Substitutions in an antibody Fv against a Bacillaceae glutaredoxin

The target was a glutaredoxin family protein from Bacillaceae, or possibly one domain of it.

Target sequence: MKEQSIIVYSQPGCPPCSFVKELLSSQSLSFIEKDIKKDPAARKELIEKYKAMSTPVVLIGDQVLYSSDIGKLLEVIESSKKKDTY

Starting Fv: VH: EVQLVQSGAEVKKPGESLKISCKGSGYSSDFDLIGWVRQMPGKGLEWMGMIFPDDGVIRYSPSFQGQVTISADKSITTAYLQWSSLKASDTAMYYCARLHFIPSKDSKKPWGQGTLVTVSS VL: DIVMTQTPLSSPVTLGQPASISCRSSQSFDILFGFIGFSWLQQRPGQPPRLLIYKASNPASGVPDRFSGSGAGTDFTLKISRVEAEDVGVYYCMQSVFFPPTFGGGTKVEIK

Predicted starting complex, target first:
């Protein structure tokens, strides 16, 4: 089984962020959380590199899922599993 | 209770410099950003740029990059918009607006009262 | 940049009759959490803009219940069930999910 690198940009008081973290945990997937409230560099990265004004933003493999794309997260996870030929 | 109060109207000539201000109250630095919006006479709204006053991170809209300077003084909860050399085409109403980086609970997005800038020969 | 296309540009309405304003975004927003980052603004003559609707359908504080919003896919609608004289002004849709925030071109509501 191939493990994908997952980074979640999040912040406190963000229900979609909680949904993402719970979903990833339910799939036994590890991730790095970047809390933009505590980490100004992560906040600058979101704005400048990803042009995002909301959280969550999920980096999974070579894909970027914005808050507008969170409905696709499970589909992206399932697609990754299907690429494994076991 | 959260208010943005802008500096007064300005009448200027082309080539002059100008700095207008937007002072906030009830500030929560953890989530707030201050944006500047231009409304040309009889036209719609356009974002110019924004600043996080807490750490000074600034982002300009592409068409305003290099045209204006956005800054803030966190000690007095004030954001600024500056021109080094005004043009007649800078004649407009300028608003500041407060946004939260989390839109899910943001039922408050206060706007300043506006600063009319008139640039004429 | 995300393009927000409003129609109509002008909506002359008989007092007491309904008005309907459409906004189409060039990119979809997540519907699981109620179109976070989509809002409607009202600008009365000579006044600054004010928040009218947030998350596509939630009225802001102090907004009369004759105002309602809805969204489907990339299409969003603001409705005024019975237009009153105080509703004259320009209405803008706005997205604040991606930088830069962007506005629709505006819809002028006026009494005919």
């Amino acid at each position: 089984m191939k493990e994908q690198s997952i980074i979640v940009y999040s912040q406190p008081g963000c229900p979609p962020c909680s949904f993402v973290k719970e979903l990833l945990s339910s799939q036994s997937l590890s991730f790095i959380e970047k809390d933009i409230k505590k980490d100004p560099a992560a906040r600058k990265e979101l704005i400048e590199k990803y042009k995002a004004m909301s959280t969550p933003v999920v980096l999974i493999g070579d894909q970027v899922l914005y808050s507008s794309d969170i409905g696709k997260l499970l589909e992206v996870i399932e697609s990754s599993k299907k690429k494994d030929t076991y | 209770e959260v208010q943005l109060v802008q500096s007064g109207a300005e009448v200027k000539k082309p080539g002059e410099s100008l700095k207008i201000s937007c002072k906030g109250s009830g500030y929560s630095s953890d989530f707030d950003l201050i944006g500047w919006v231009r409304q040309m006479p009889g036209k719609g709204l356009e974002w110019m740029g924004m600043i996080f006053p807490d750490d000074g991170v600034i982002r300009y809209s592409p068409s305003f990059q290099g045209q204006v300077t956005i800054s803030a003084d966190k000690s007095i909860t004030t954001a600024y918009l500056q021109w080094s050399s005004l043009k007649a085409s800078d004649t407009a109403m300028y608003y500041c607006a407060r946004l939260h980086f989390i839109p899910s609970k943001d039922s408050k997005k206060p706007w300043g009262q506006g600063t009319l800038v008139t640039v004429s020969s | 940049d995300i393009v927000m296309t409003q129609t109509p540009l002008s909506s002359p309405v008989t007092l007491g009759q309904p008005a309907s304003i459409s906004c189409r975004s060039s990119q979809s927003f997540d519907i699981l959490f109620g179109f976070i980052g989509f809002s409607w603004l009202q600008q009365r003559p000579g006044q600054p803009p004010r928040l009218l609707i947030y998350k596509a359908s939630n009225p802001a504080s102090g907004v009369p219940d004759r105002f309602s919003g809805s969204g489907a896919g990339t299409d969003f609608t603001l409705k005024i069930s019975r237009v009153e004289a105080e509703d004259v002004g320009v209405y803008y849709c706005m997205q604040s999910v991606f930088f830069p925030p962007t506005f629709g071109g505006g819809t002028k509501v006026e009494i005919k």

Residues are numbered sequentially along each chain, not by an antibody scheme. Binder residues carry VH or VL, and all others belong to the target. Each structure and outcome described here was predicted by a model, and none came from an experiment.

The site combined helices and loops. In the starting design, CDR-H2 lay against the helix bearing Arg43 and Ile47, CDR-H3 reached Gln11, Ile36 and Ser54, and CDR-L1 met Pro16, Phe19 and Ser68. Both chains converged on Met53, in a loop that also formed backbone hydrogen bonds with CDR-L3. Each variant was made from, and compared with, the best design so far, called the template.

1. VH Met50Ile was predicted to be beneficial and was carried forward. In CDR-H2, the methionine had packed against Met53, whereas the isoleucine only grazed Ile47 and Met53. Lighter contact did not explain the gain, though a shorter, less flexible side chain may have fitted more easily.

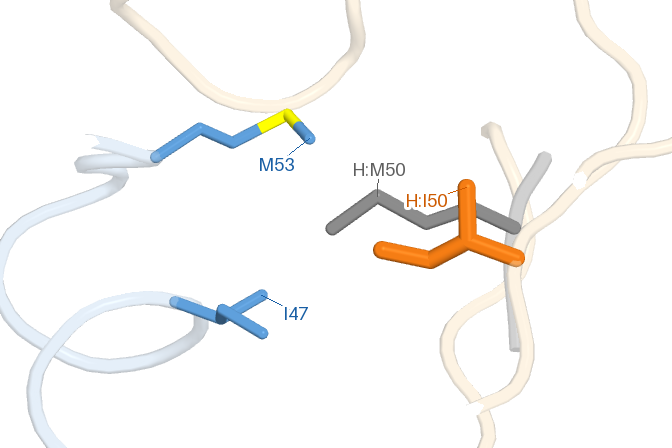
VH Met50Ile, with the old side chain in gray, the new one in orange, and target Ile47 and Met53 in blue. Throughout, dashed lines are the polar contacts of just the one model drawn; the text goes by what most predictions agree on, which may be fewer bonds.

2. With VH Val57Ile, the variant was predicted to bind better and became the template. This CDR-H2 valine had lacked a steady contact in the preceding template, but isoleucine rested against Lys44, plausibly through the reach of its extra carbon. Elsewhere, the VH Ile102 backbone gained a hydrogen bond to Gln11, and VH Phe31 left Ile36.

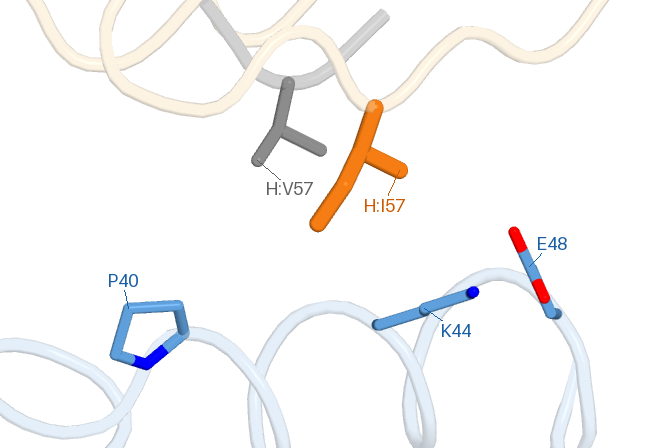
VH Val57Ile beside target Pro40, Lys44 and Glu48.

3. VH Phe101Leu was predicted to be strongly deleterious. The CDR-H3 ring had covered Ile36, Leu46, Ile47 and Met53. Leucine kept only Ile36 and Met53, although its backbone bonded to Gln11. Neighbouring VH Ile102 lost its hydrogen bonds to Gln11 and Met53 and its packing against Ser54, suggesting that in this version of the loop the ring also positioned the next residue.

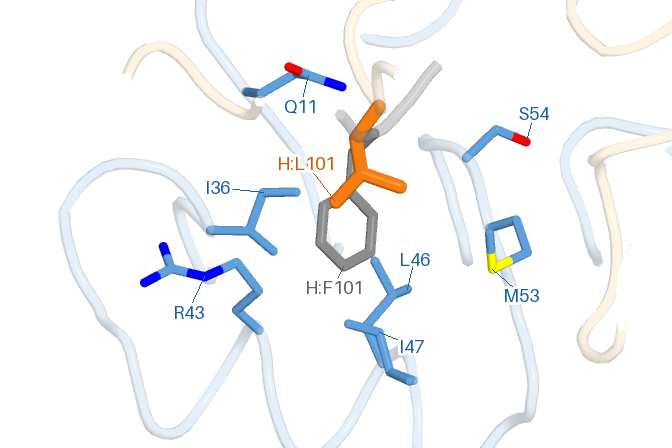
VH Phe101Leu among target Ile36, Leu46, Ile47 and Met53.

4. The VH Ile102Val variant was inferior by the score. Isoleucine had packed against Ser54 while its backbone hydrogen-bonded to Gln11, Met53 and Thr55. Valine simply lay against Gln11, and VH Pro103 lost contact with Cys14. Even a conservative side-chain change could apparently displace the CDR-H3 backbone.

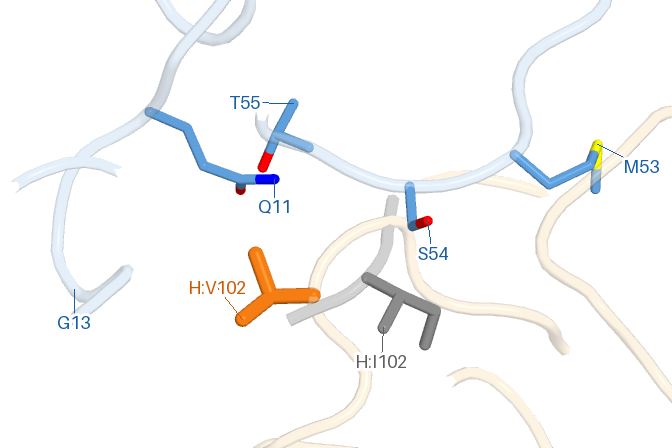
VH Ile102Val with target Gln11, Met53, Ser54 and Thr55.

5. VL Phe98Val, in CDR-L3, was predicted to bind worse. Both residues contacted Tyr66, but a small aliphatic group probably covered the tyrosine less well than an aromatic ring did. Packing also shifted across CDR-H2, where the added contacts evidently did not compensate.

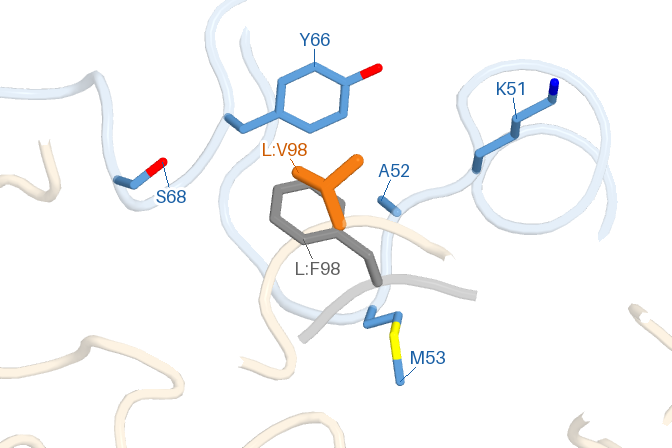
VL Phe98Val near target Met53, Tyr66 and Ser68.

6. Together, VH Ile102Arg, VL Val97Ser and VL Phe98Val were predicted to be deleterious. Arginine packed against Gln11 without isoleucine's backbone bonds, serine lost the backbone bond to Met53, and the new valine missed Tyr66. VL Phe99 also came away from Lys51. With both CDR3 loops affected, no single substitution could be blamed.

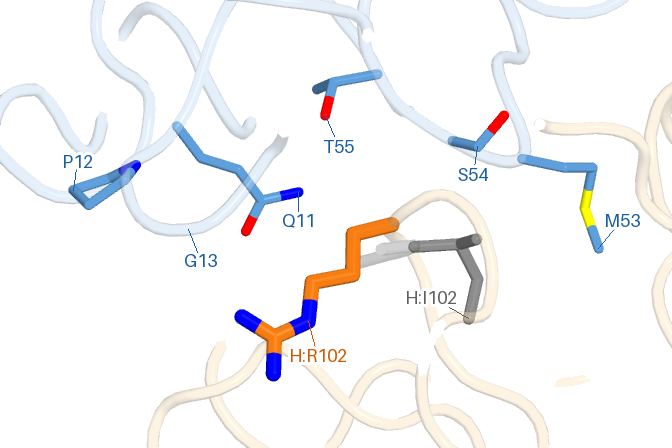
VH Ile102Arg with target Gln11, Pro12, Met53 and Thr55.

7. Worse binding was predicted for VH Pro103Tyr. The CDR-H3 proline had touched Cys14 and made a backbone hydrogen bond to Gln11. Tyrosine spread over Cys14, Pro15 and Pro16, but that bond disappeared, as did the one between VH Ile102 and Thr55. Proline's restraint on loop shape may have mattered more than broader packing.

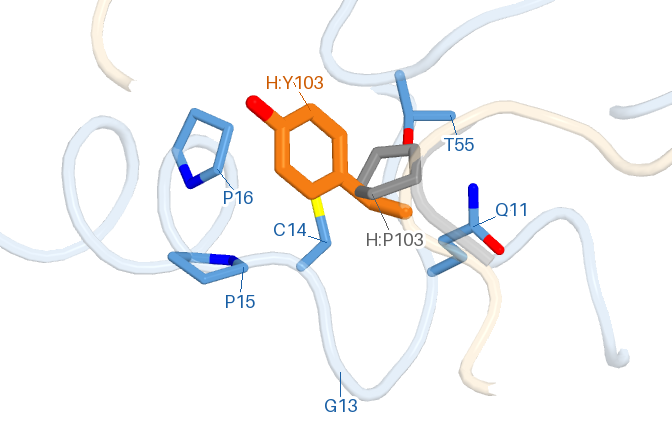
VH Pro103Tyr beside target Cys14, Pro15 and Pro16.

8. VL Ser96Phe was far inferior by the score. The CDR-L3 serine had only brushed Met53, while phenylalanine packed against it. VH Asp32 gained a salt bridge to Arg43, but VH Arg59 lost its packing with Ile47 and Glu48, and VH Ile102 its bond to Gln11. The bulky ring probably forced the surrounding interface to rearrange.

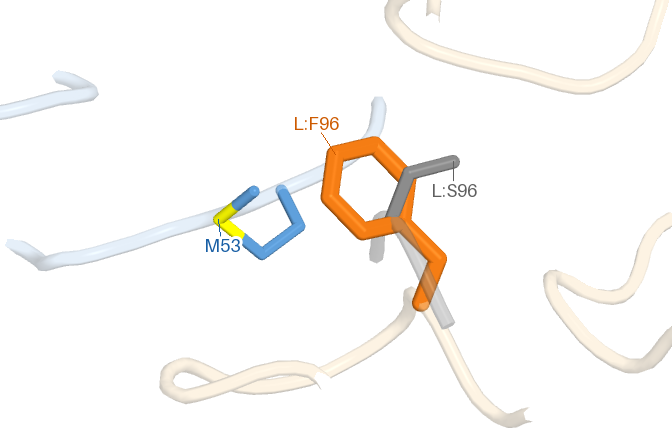
VL Ser96Phe next to target Met53.

9. In CDR-L1, VL Asp30Ser was predicted to be deleterious. Aspartate had made only glancing contact with Ser67 and Ser68 in this template, and serine settled against Ser68. The VH Ile102 bond to Gln11 was lost, but the local contacts offered no clear explanation.

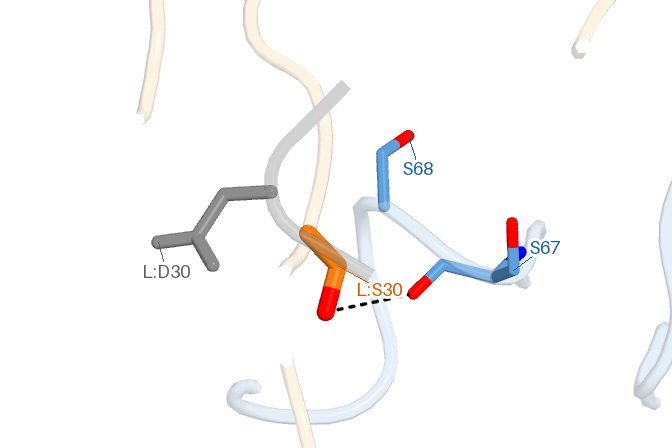
VL Asp30Ser with target Ser67 and Ser68.

10. The variant carrying VH Lys105Val was predicted to bind worse. This CDR-H3 lysine had skimmed Gly13, and valine made no lasting contact with the target. So small a difference left the result unexplained.

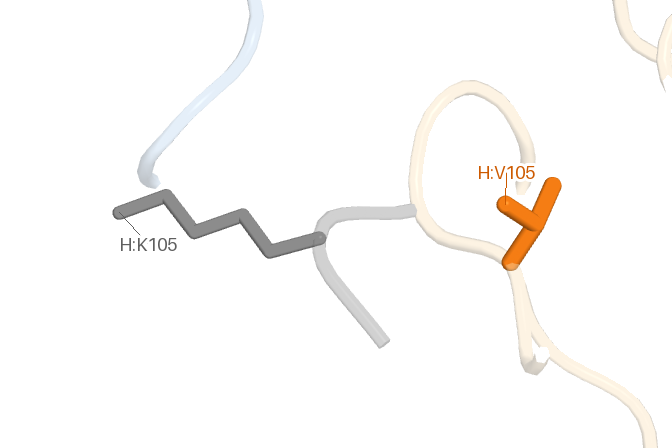
VH Lys105Val, with the old binder laid onto the new pose and no target residue close enough to draw.

11. Combining VH Asp55Val, VH Phe101Asn and VH Ile102Leu was predicted to be strongly deleterious. The original residues had supplied, respectively, a salt bridge to Arg43, hydrophobic packing around Ile47, and backbone bonds to Gln11, Met53 and Thr55. The variant could not be placed reliably on the target, so its contacts were unknown. Removing both the charge and the ring was a plausible cause.

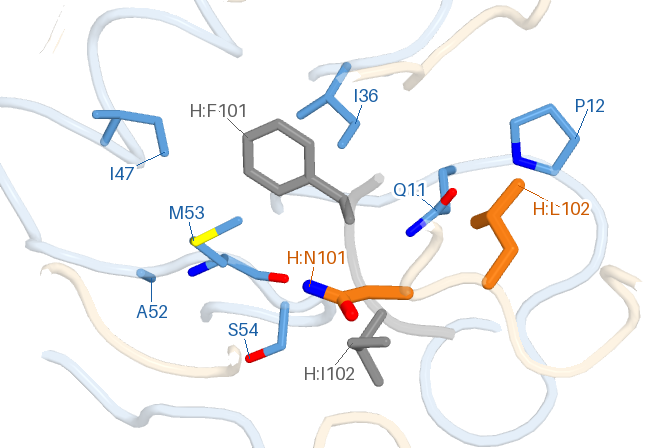
VH Phe101Asn and VH Ile102Leu, laid onto the template's pose, near target Gln11, Ile36, Ile47 and Met53.

12. A variant with VH Arg59Lys, VH Phe101Trp and VL Phe99Glu was inferior by the score. In CDR-H2, lysine gave up arginine's hydrogen bond to the Ile47 backbone and its packing with Ile47 and Glu48, yet stayed near the like charge of Lys51. Tryptophan reached more of the target than phenylalanine had, but VH Ile102 lost its bonds to Gln11 and Met53. Glutamate preserved the CDR-L3 contacts with Lys51 and Met53. The individual effects could not be separated.

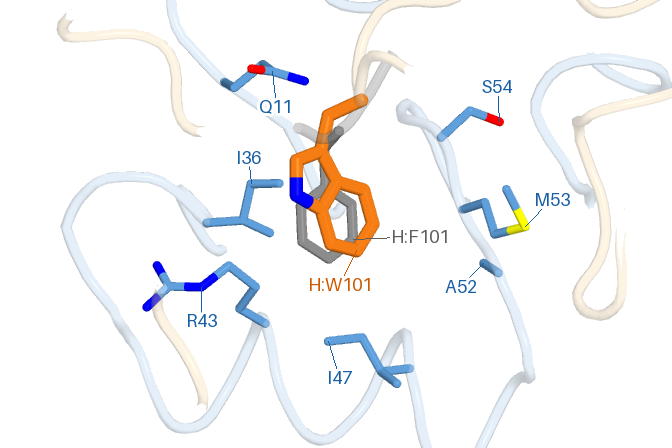
VH Phe101Trp among target Ile36, Arg43, Ile47 and Met53.

13. VL Pro101Val was predicted to bind worse. Both CDR-L3 residues packed against Met53, and VH Asp30 even gained a salt bridge to Lys37. The contacts did not account for the decline, although proline may have helped hold the loop's shape.

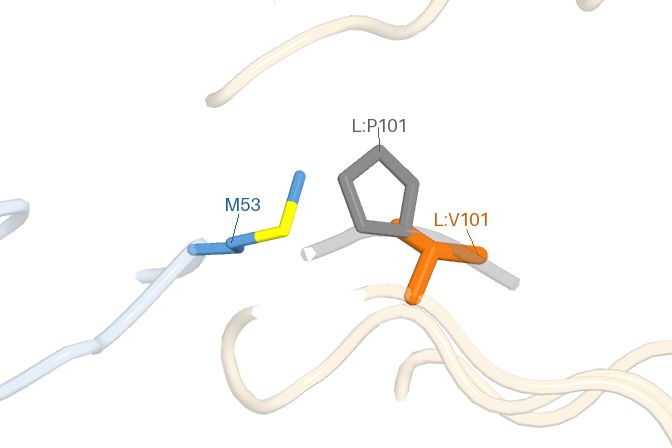
VL Pro101Val beside target Met53.

14. For VH Ile102Leu, the predicted effect was deleterious. Leucine lay against Gln11 and Cys14, the backbone bonds to Gln11, Met53 and Thr55 vanished, and VH Pro103 left Cys14. Since the two side chains are isomers, branching rather than size was the likely issue.

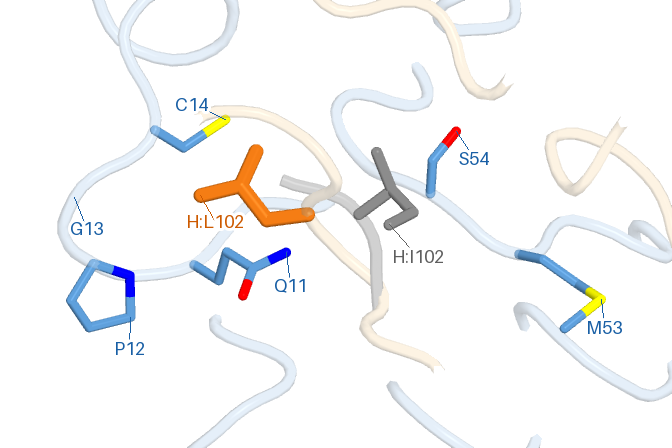
VH Ile102Leu with target Gln11, Cys14, Met53 and Ser54.

15. VH Phe101Leu, VH Ile102Asp and VL Ile31Ser were jointly superior by the score, and all three entered the template. VH Leu101 packed against Ile47 and Met53 and hydrogen-bonded through its backbone to Gln11, Ser54 and Thr55. It thus took over much of the former role of VH Ile102, whose replacement merely rested on Gln11. In CDR-L1, serine touched Ser67 more lightly than isoleucine had, while VL Leu32 gained contact with Ile70. Because VH Phe101Leu alone had been far inferior, its effect evidently depended on one or both partners, perhaps through a repositioned CDR-H3.

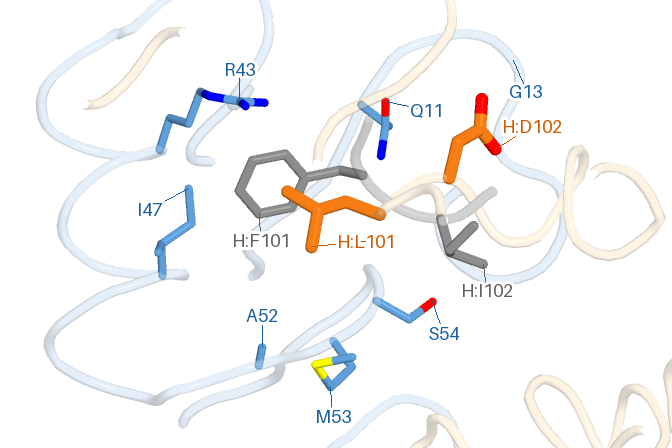
VH Phe101Leu and VH Ile102Asp with target Gln11, Ile47, Met53 and Ser54.

16. VH Asp102Asn was predicted to bind better and was kept. Asparagine retained the Gln11 contact, added Cys14, and hydrogen-bonded to the backbone of Pro12 and Gly13. VH Ser104 also gained a bond to Gly13. An amide can donate hydrogen bonds to backbone carbonyls, which a charged carboxylate cannot, and this probably suited the target loop.

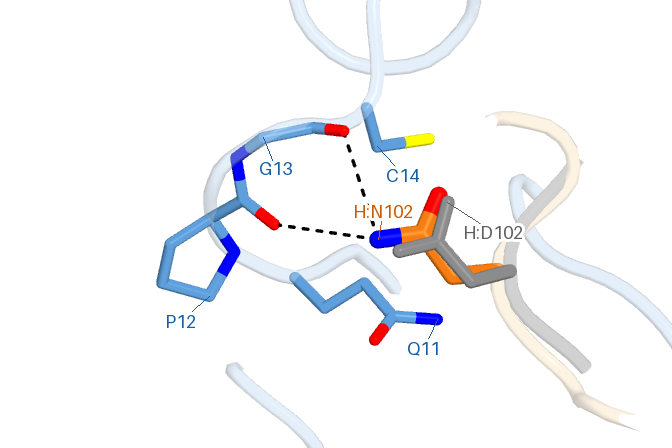
VH Asp102Asn beside target Gln11, Pro12, Gly13 and Cys14.

17. The combination of VH Ile57Asp, VL Phe33Ile and VL Pro101Met was predicted to be deleterious. Aspartate traded packing against Lys44 and Ile47 for a salt bridge to Arg43. The CDR-L1 isoleucine kept Pro16 and Phe19 but exchanged Pro15 for Ile70, and methionine, like proline, contacted Met53. VH Arg59 gained a salt bridge to Glu48 but lost its bond to Ile47, and VH Asn102 lost its bond to Pro12. The new charge pairs apparently did not offset the losses, though no substitution was isolated.

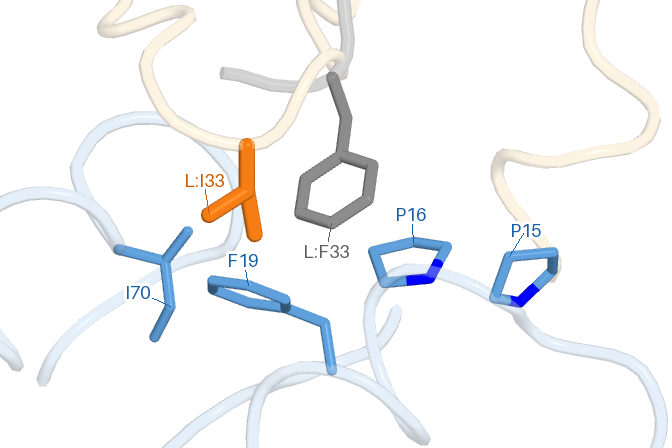
VL Phe33Ile among target Pro15, Pro16, Phe19 and Ile70.

The best design overall was variant 16, which differed from the start by VH Met50Ile, VH Val57Ile, VH Phe101Leu, VH Ile102Asn and VL Ile31Ser. It was predicted to bind far better than the starting Fv, and its interface was modelled with confidence.

Final Fv: VH: EVQLVQSGAEVKKPGESLKISCKGSGYSSDFDLIGWVRQMPGKGLEWMGIIFPDDGIIRYSPSFQGQVTISADKSITTAYLQWSSLKASDTAMYYCARLHLNPSKDSKKPWGQGTLVTVSS VL: DIVMTQTPLSSPVTLGQPASISCRSSQSFDSLFGFIGFSWLQQRPGQPPRLLIYKASNPASGVPDRFSGSGAGTDFTLKISRVEAEDVGVYYCMQSVFFPPTFGGGTKVEIK

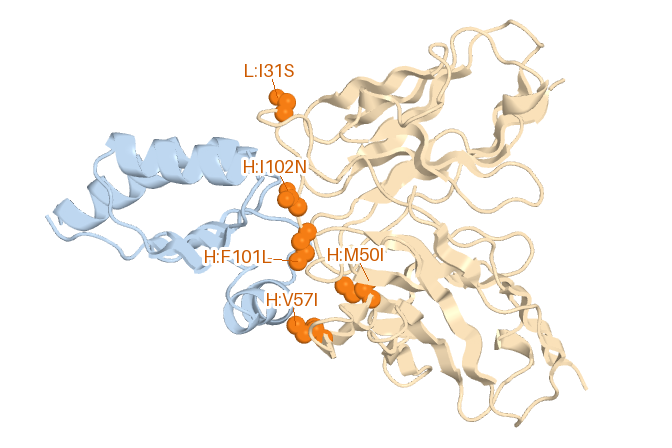
The final complex, with the target in pale blue, the binder in pale orange, and side chains that differ from the start as orange spheres.

For this target, the predictions favored a CDR-H3 whose backbone bonded to Gln11 and Thr55. The preferred arrangement placed hydrophobic VH Leu101 against Ile36 and Met53, the amide of VH Asn102 at Pro12 and Gly13, and rigid VH Pro103 by Cys14, with VL Ser31 also present. In CDR-H2 they favored isoleucine at VH 50 and VH 57, alongside the retained VH Asp55 at Arg43 and VH Arg59 at Ile47. In CDR-L3 they favored small VL Ser96, aromatic VL Phe98 at Tyr66 and VL Pro101 at Met53, while VL Val97 and VL Phe99 supplied backbone bonds. VL Asp30 bound the stretch from Ser68 to Gly71 in the final model, and nonpolar VL Leu32 and VL Phe33 covered the patch around Phe19.

The predictions disfavored a bulky ring at VL 96, replacing either CDR3 proline tested, serine at VL 30, and valine at VL 98 or VH 105. They also disfavored lone aliphatic swaps at VH 101 or VH 102, neighbouring positions whose contacts changed together.